Designing a Minibinder Against a Phage Protein

The target, a phage protein or one domain of it: MVNKKVKGKQLKNKKNDNKVIIKGREYEITLSLGVLAELEDIYGDVDAAMKALQSKKVRPYIDFMYAIMVLEDGNENLTRREVGRMLDMDFINDLIGKTEVAMKNSFGEADENENMGE

The starting binder, a 67-residue minibinder: SNMDLFTSLILALLYANYGKVLSKMGETKEAKKRYREAIKHFRKAIKLDPDLENAKEKLKISEEKVS

The predicted pose of the binder on its target:
């Protein structure tokens, strides 16, 4: 009963994904140029966004996830307030693990010398 | 502490990506400045959790960019 074949298949399908599920939708944790541009629009420049993340305030974490989510089809009217209602500390802890996986999977082990997390 | 680890990983990745963008734009001096910031935050993350093998790999890449 406990040795079901389905478990192995599910693990294979999701094991190397850098994705999170928020309100039933998958988002890839990626650090694309689009994400950087959204943070630039919010903070004025990318260095200001980086400084905000170091301030130990909650807003920059919401803004980071907003920058990822707003770029996806269907989210064009998403607000940072809505994102703030979707996130909690358990999600942030899960995001830490997904970020580590994303650094590896974004480049693969056979990729070029410019392999950065996305 | 999980907030510190999360913050360090995010900053490291954002700075490294920004350095990569600046390098592709031909802004070599500015790119190296951001890679140095990435290195600082990768080292902080690894100190908080020494089992972060992917962060160690990205640290090495970033160190090569500033050499």

The site is mostly helical. The binder's first helix lies along a nonpolar surface that includes the target's Leu31, Met50, Tyr61, Phe64, Ile96 and Met103. Its second helix reaches the target's Asp47 and Gln54, and its third meets the target's Glu100, Lys104 and Phe107. All structures and binding changes here are predicted by computation, not observed in experiments. Every mutation is made in the binder and judged against the running best, initially the starting design.

1. What happens to predicted binding with Glu53Ala is that it stays put. The glutamate, in helix 3, only grazes the target's Glu100. The alanine mutant hydrogen-bonds to that residue through its backbone, but neither this bond nor the removal of a nearby like charge brings a clear gain.

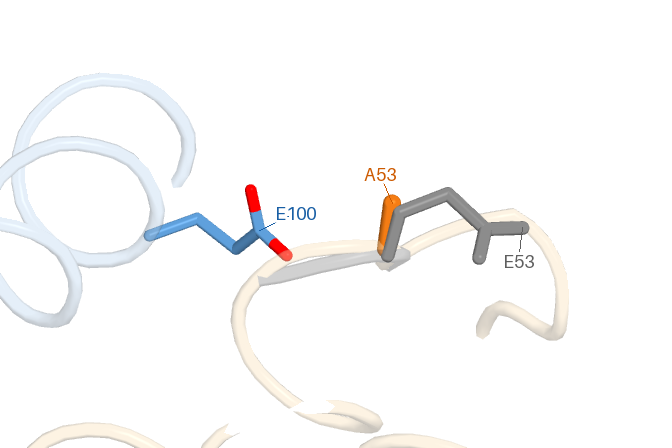
Glu53Ala by the target's Glu100, with the old binder laid onto the new pose; in close-ups the old side chain is gray, the new one orange and target residues blue. Only one of the repeated predictions is pictured each time, with dashes for its possible hydrogen bonds; the text counts only contacts that most of the models share.

2. With Leu9Lys in place, the modelled binder appears to match the running best. Leucine rests on the target's Met103, whereas lysine hydrogen-bonds to the backbone of the target's Asp17. The pose shifts, and the binder loses contacts with the target's Ile92, Asn93 and Ile96. An unchanged outcome can thus conceal a rearranged interface.

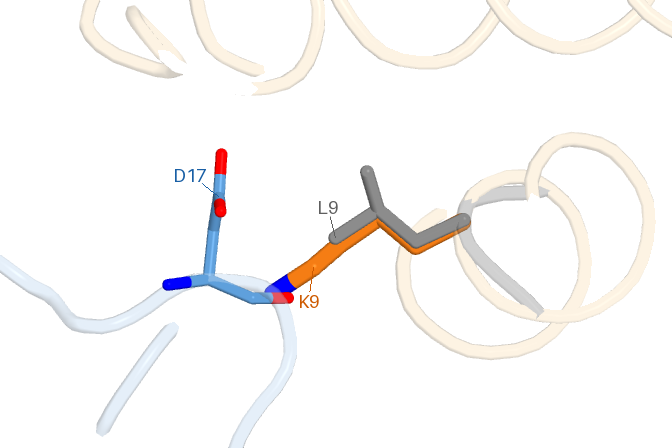
Leu9Lys and the target's Asp17, with the old binder laid onto the new pose.

3. Swap in Leu14Gln, Tyr15Phe, Lys20Glu and Asn54Asp, and the binder ends up far weaker in the prediction. No reliable pose emerges, so only the old contacts can guide us. Glutamine puts a polar group where leucine meets the target's Leu31, Leu39 and Met50, and aspartate brings a negative charge beside the target's Glu100. Either could hurt, but the four mutations cannot be separated here.

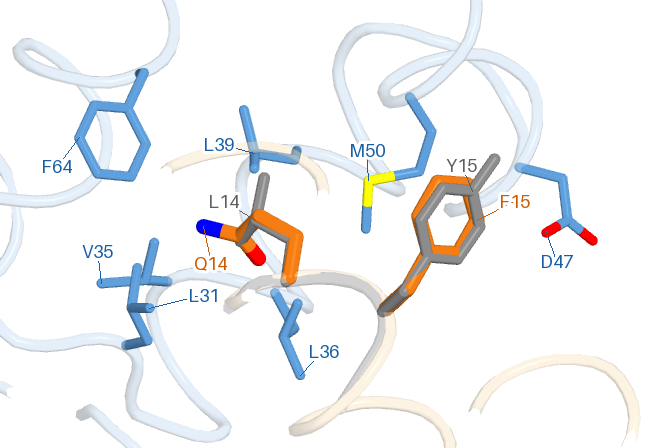
Leu14Gln and Tyr15Phe laid onto the earlier design's pose, near the target's Leu31, Leu39, Asp47 and Met50.

4. Met3Gln, Leu52Trp, Asn54His and Lys58Glu, applied together, yield a predicted looser binder. Again the pose is uncertain. The original residues touch the target's Tyr61, Glu100, Met103, Lys104 and Phe107, so the mutant disturbs several parts of the interface at once, and no single cause can be named.

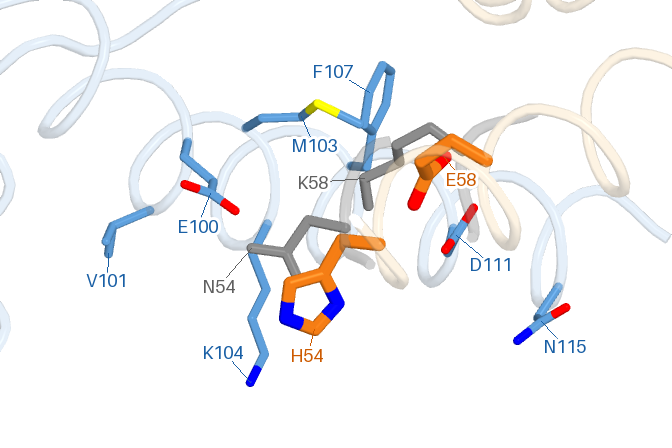
Asn54His and Lys58Glu near the target's Glu100, Met103, Lys104 and Phe107.

5. Our model suggests that Asn54Thr does not affect recognition of the target. Asparagine hydrogen-bonds with the target's Glu100, while threonine gives up those bonds and leans on the target's Met103 and Lys104. The neighboring Leu52 and Ala55 also let go of Glu100. These bonds seem dispensable, at least when other packing replaces them.

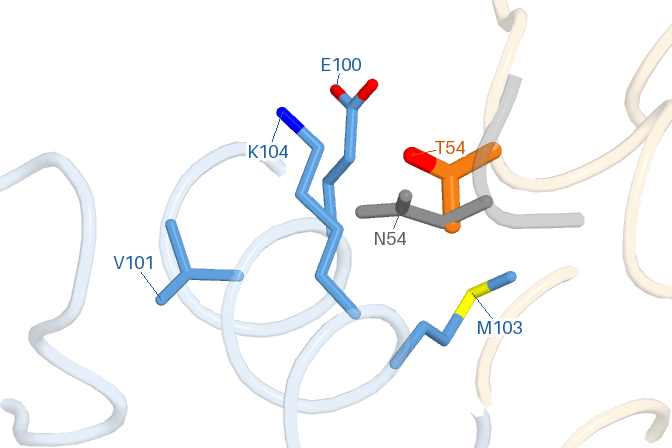
Asn54Thr among the target's Glu100, Val101, Met103 and Lys104.

6. With Leu14Ile, predicted binding goes down. Leucine fits against the target's Leu31, Leu39 and Met50, and the mutant cannot be placed with confidence. Isoleucine is just as nonpolar but branches closer to the backbone, which suggests that shape matters here.

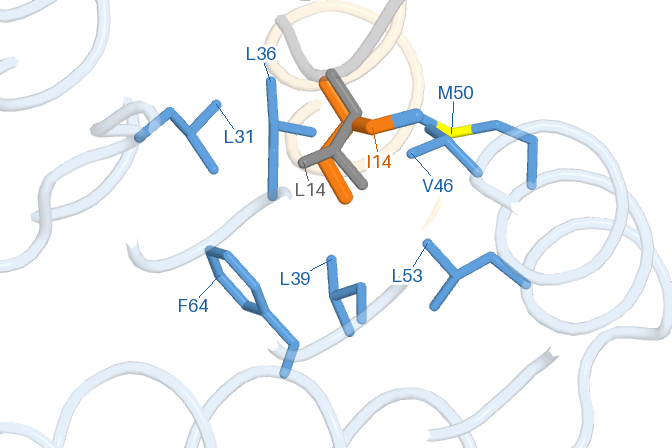
Leu14Ile near the target's Leu31, Leu36, Leu39, Met50 and Phe64.

7. With Phe6Trp in place, the binder is predicted to outbind the running best by a wide margin. Phenylalanine sits among the target's Tyr61, Ile92, Leu95 and Ile96. Tryptophan keeps Leu95 and Ile96, reaches the target's Met65 and hydrogen-bonds to its Thr99. The larger ring probably fills the pocket better, and its NH offers a donor that phenylalanine lacks. This mutant becomes the running best.

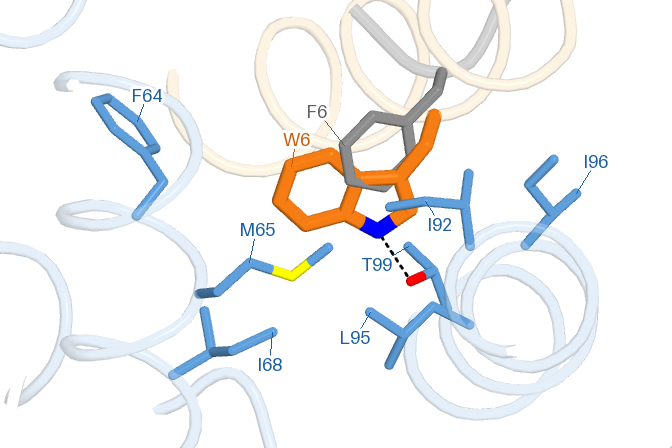
Phe6Trp among the target's Met65, Ile92, Leu95, Ile96 and Thr99.

8. Swap in Tyr15Phe and the modelled binder ends up much weaker. In the running best, tyrosine lies against the target's Met50 and hydrogen-bonds to its Gln54. Phenylalanine keeps the packing but cannot make the bond. Since the two differ only by a hydroxyl, that bond is the likely explanation.

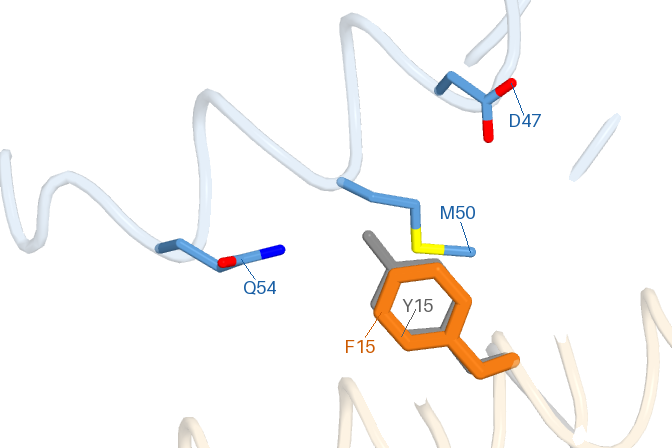
Tyr15Phe beside the target's Asp47, Met50 and Gln54.

9. Met25Gly, applied to this binder, yields predicted binding equivalent to the running best. Neither residue makes lasting contact with the target. Glycine usually destabilizes a helix, but no cost shows at this spot late in helix 1.

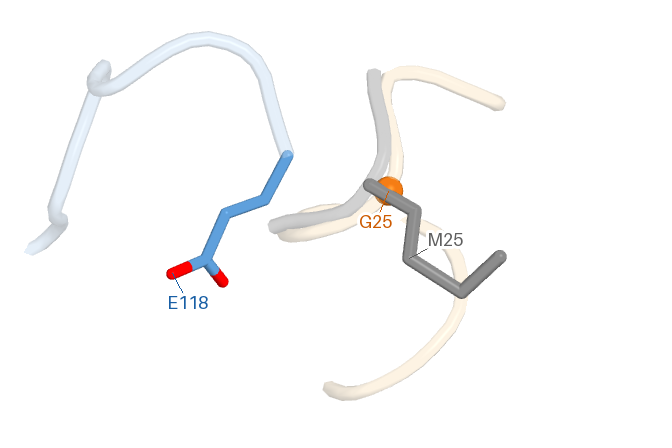
Met25Gly, shown with the target's Glu118.

10. Our model suggests that combining Asn2His, Leu9Asn, Leu11Phe and Leu14Met severely hinders recognition of the target. No dependable pose remains. In the running best, Leu11 meets the target's Met50, Leu53 and Gln54, and Leu14 meets its Val35, Leu36, Met50 and Phe64. Reshaping both may spoil the fit around Met50, though the other two mutations could share the blame.

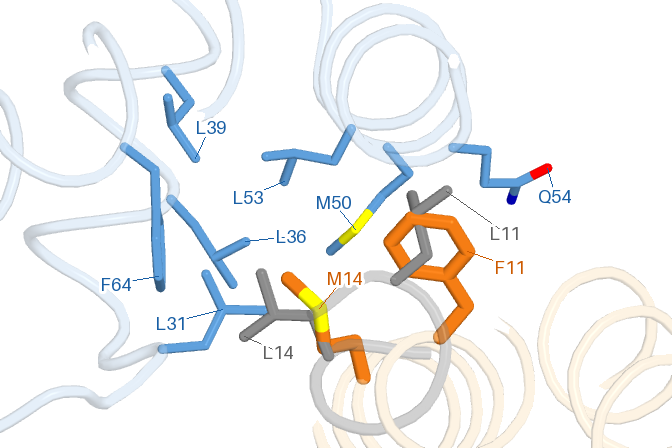
Leu14Met and Leu11Phe near the target's Leu36, Met50, Leu53, Gln54 and Phe64.

11. What happens to computed binding with Lys65Glu is that it stays put. This position, near the end of helix 3, has no persistent target contact before or after, which probably explains why reversing its charge matters so little.

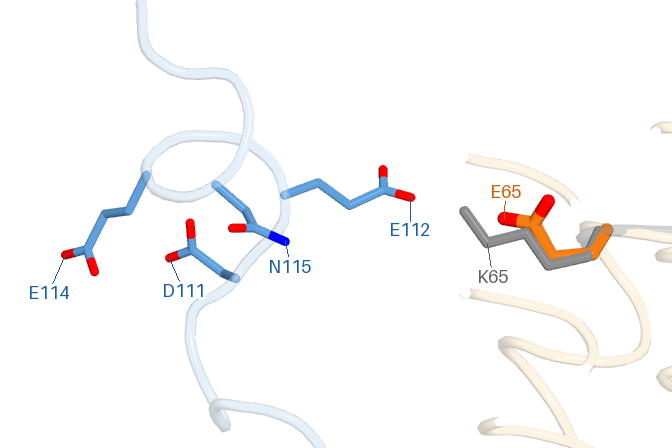
Lys65Glu, shown with the target's Asp111, Glu112, Glu114 and Asn115.

12. With Asn2Tyr in place, the binder is expected to match the running best. Asparagine hydrogen-bonds to the target's Asn93 and touches its Ile96. Tyrosine loses the bond but lies across both residues and the target's Met89, apparently an even trade.

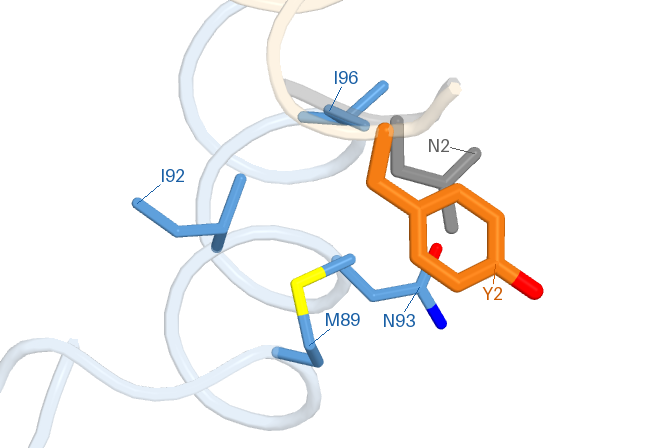
Asn2Tyr by the target's Met89, Ile92, Asn93 and Ile96.

13. Swap in Leu5Gln and the binder ends up far weaker, by prediction. Both side chains touch the target's Ile96, though the binder's Asn2 loses its contact with that residue. So small a change in contacts hardly explains the drop. Plausibly, a polar amide is a poor cover for an isoleucine, since it sheds water without gaining a bonding partner.

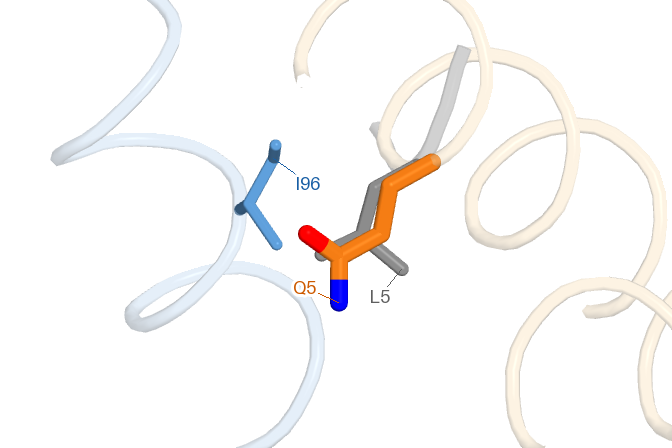
Leu5Gln beside the target's Ile96.

14. Leu11Met, Ala16Val, Lys58Arg and Ile61Val together yield a looser binder in the model. Methionine preserves the contacts of Leu11, but positions 16, 58 and 61 all loosen or lose their hold on the target's Phe107. The binder's Tyr15 also loses its bond to the target's Gln54. Both losses may count, and these conservative-looking mutations cannot be judged individually.

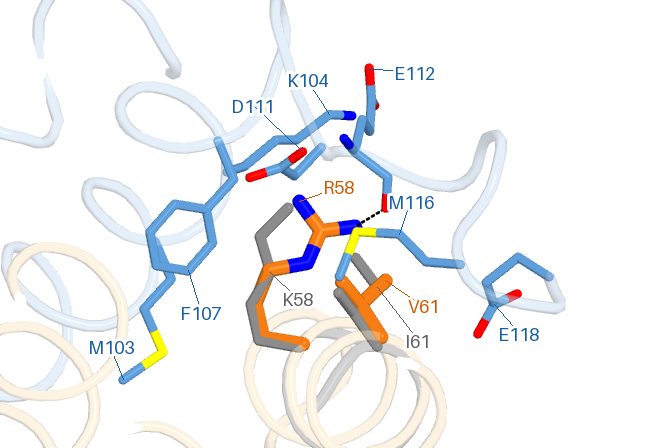
Lys58Arg and Ile61Val near the target's Met103, Phe107 and Asp111.

15. Our model suggests that Asn2Leu, Met3Trp, Asn17His and Leu52Lys jointly hinder recognition of the target. Leu2 gives up the bond to the target's Asn93, and Lys52 still touches its Glu100. Trp3 extends from the target's Tyr61 to its Val58 and Met89, while His17 bonds to the backbone of its Leu31. However, the binder's Trp6, Thr7 and Leu14 lose the target's Met65, Leu53 and Phe64, respectively. The new contacts may come at the expense of central packing.

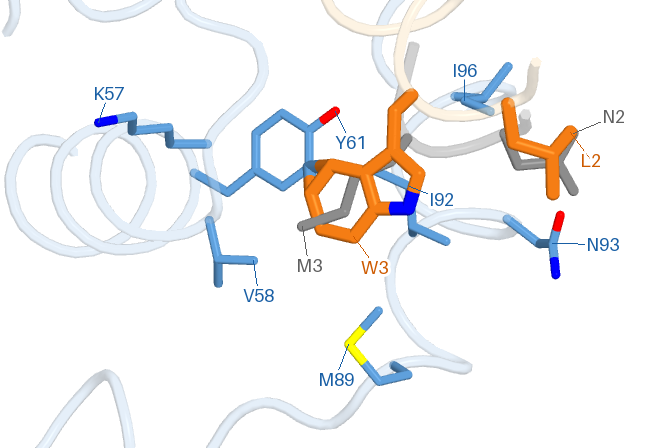
Met3Trp and Asn2Leu near the target's Val58, Tyr61, Met89, Asn93 and Ile96.

16. When Leu14Ile is tested again, now alongside Trp6, predicted binding goes down. This time there is a pose to read: isoleucine keeps the target's Met50 and Phe64 but loses its Val35 and Leu36. That supports the inference that leucine's shape lets it reach across this pocket.

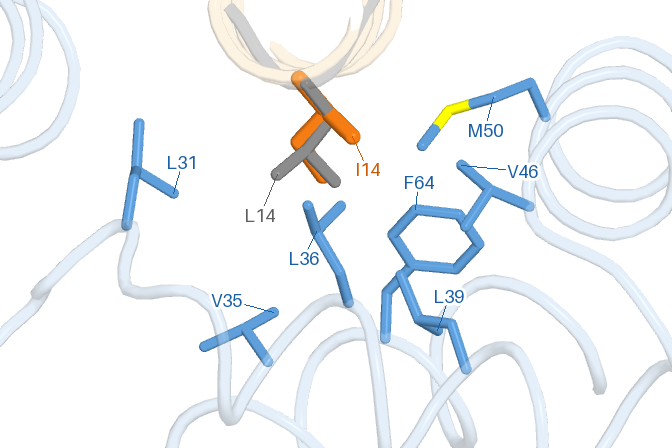
Leu14Ile among the target's Val35, Leu36, Met50 and Phe64.

17. With Leu13Tyr, Asn17Met, His41Trp and Lys58Ile in place, the modelled binder appears to outbind the running best. Tyr13 keeps leucine's contacts with the target's Leu31, Met103 and Phe107 and adds a hydrogen bond to the Leu31 backbone. Met17 settles on the target's Leu33 and Phe107, where asparagine made only glancing contacts. Trp41 stays on the target's Gln54, and Ile58 on its Met103 and Phe107. The binder's Lys20 also gains a bond to the Phe107 backbone. A fuller nonpolar enclosure of Phe107 may help, but no mutation is isolated. All four are carried forward in the new running best.

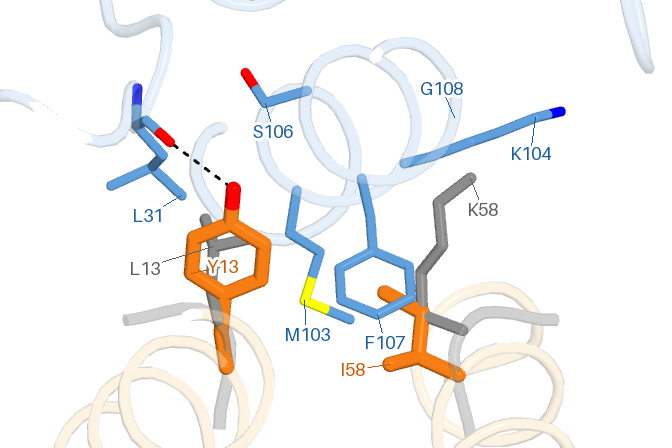
Leu13Tyr and Lys58Ile near the target's Leu31, Met103 and Phe107.

18. Swap in Leu9Asn and the binder ends up weaker in the prediction. Leucine now touches the target's Thr99 and Met103, and asparagine keeps only Met103. Polarity alone may not be the problem, since lysine was tolerated in the starting design, albeit in a shifted pose. Asparagine may lack the hydrocarbon reach of the other two.

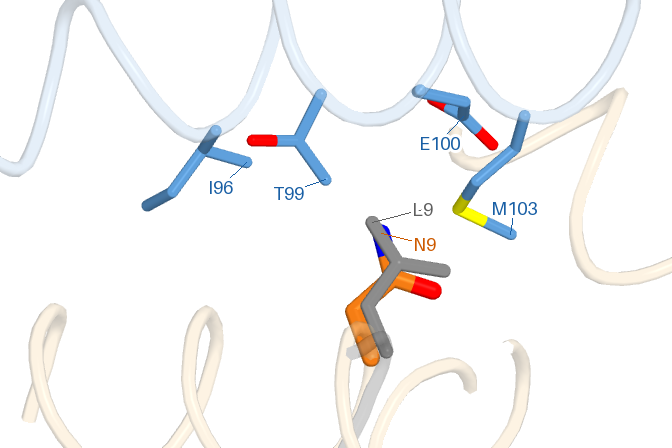
Leu9Asn near the target's Ile96, Thr99, Glu100 and Met103.

19. Tyr15Ile, applied to this binder, yields a much looser predicted binder. Isoleucine still touches the target's Met50 but cannot hydrogen-bond to its Gln54. The binder's Leu14 also loses Met50, and its Met17 loses the target's Phe107. As with phenylalanine, nonpolar contact seems unable to replace the hydroxyl.

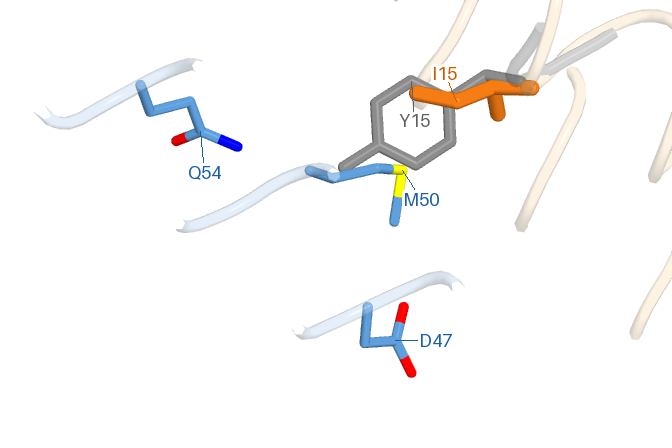
Tyr15Ile beside the target's Asp47, Met50 and Gln54.

The best design overall is mutant 17, carrying Phe6Trp, Leu13Tyr, Asn17Met, His41Trp and Lys58Ile. Its modelled interface is confident, and it is predicted to bind far better than the starting design.

Its sequence: SNMDLWTSLILAYLYAMYGKVLSKMGETKEAKKRYREAIKWFRKAIKLDPDLENAKEILKISEEKVS

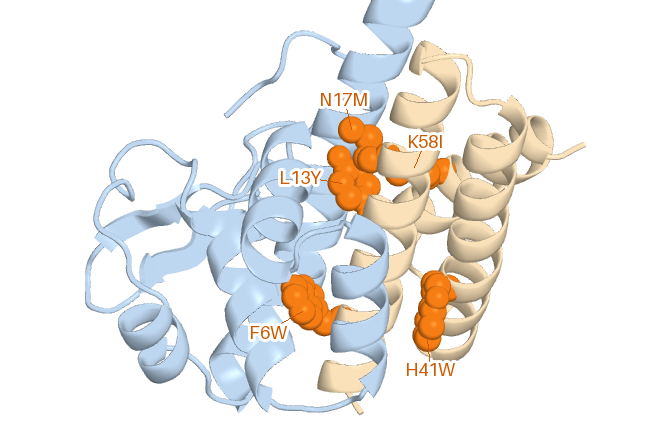
The final complex, with the target pale blue, the binder pale orange and side chains that differ from the start as orange spheres.

The predictions favor a binder whose first helix carries the interface, with well-fitted nonpolar side chains and a few specific hydrogen bonds. The clearest preferences are tryptophan at 6, filling the pocket by the target's Met65, Leu95 and Ile96 and bonding to its Thr99, and tyrosine at 15, bonding to the target's Gln54. Leucine is favored at 5 against the target's Ile96 and at 14 among its Val35, Leu36, Met50 and Phe64, and it also suits position 9. Tyr13, Met17 and Ile58 around the target's Phe107, with Trp41 on its Gln54, are supported only as a group.

Binder positions 2, 25, 53, 54 and 65 each tolerate the single substitution tested. The predictions argue against removing the hydroxyl at 15, placing glutamine at 5 or the short, polar asparagine at 9, and treating isoleucine as interchangeable with leucine at 14.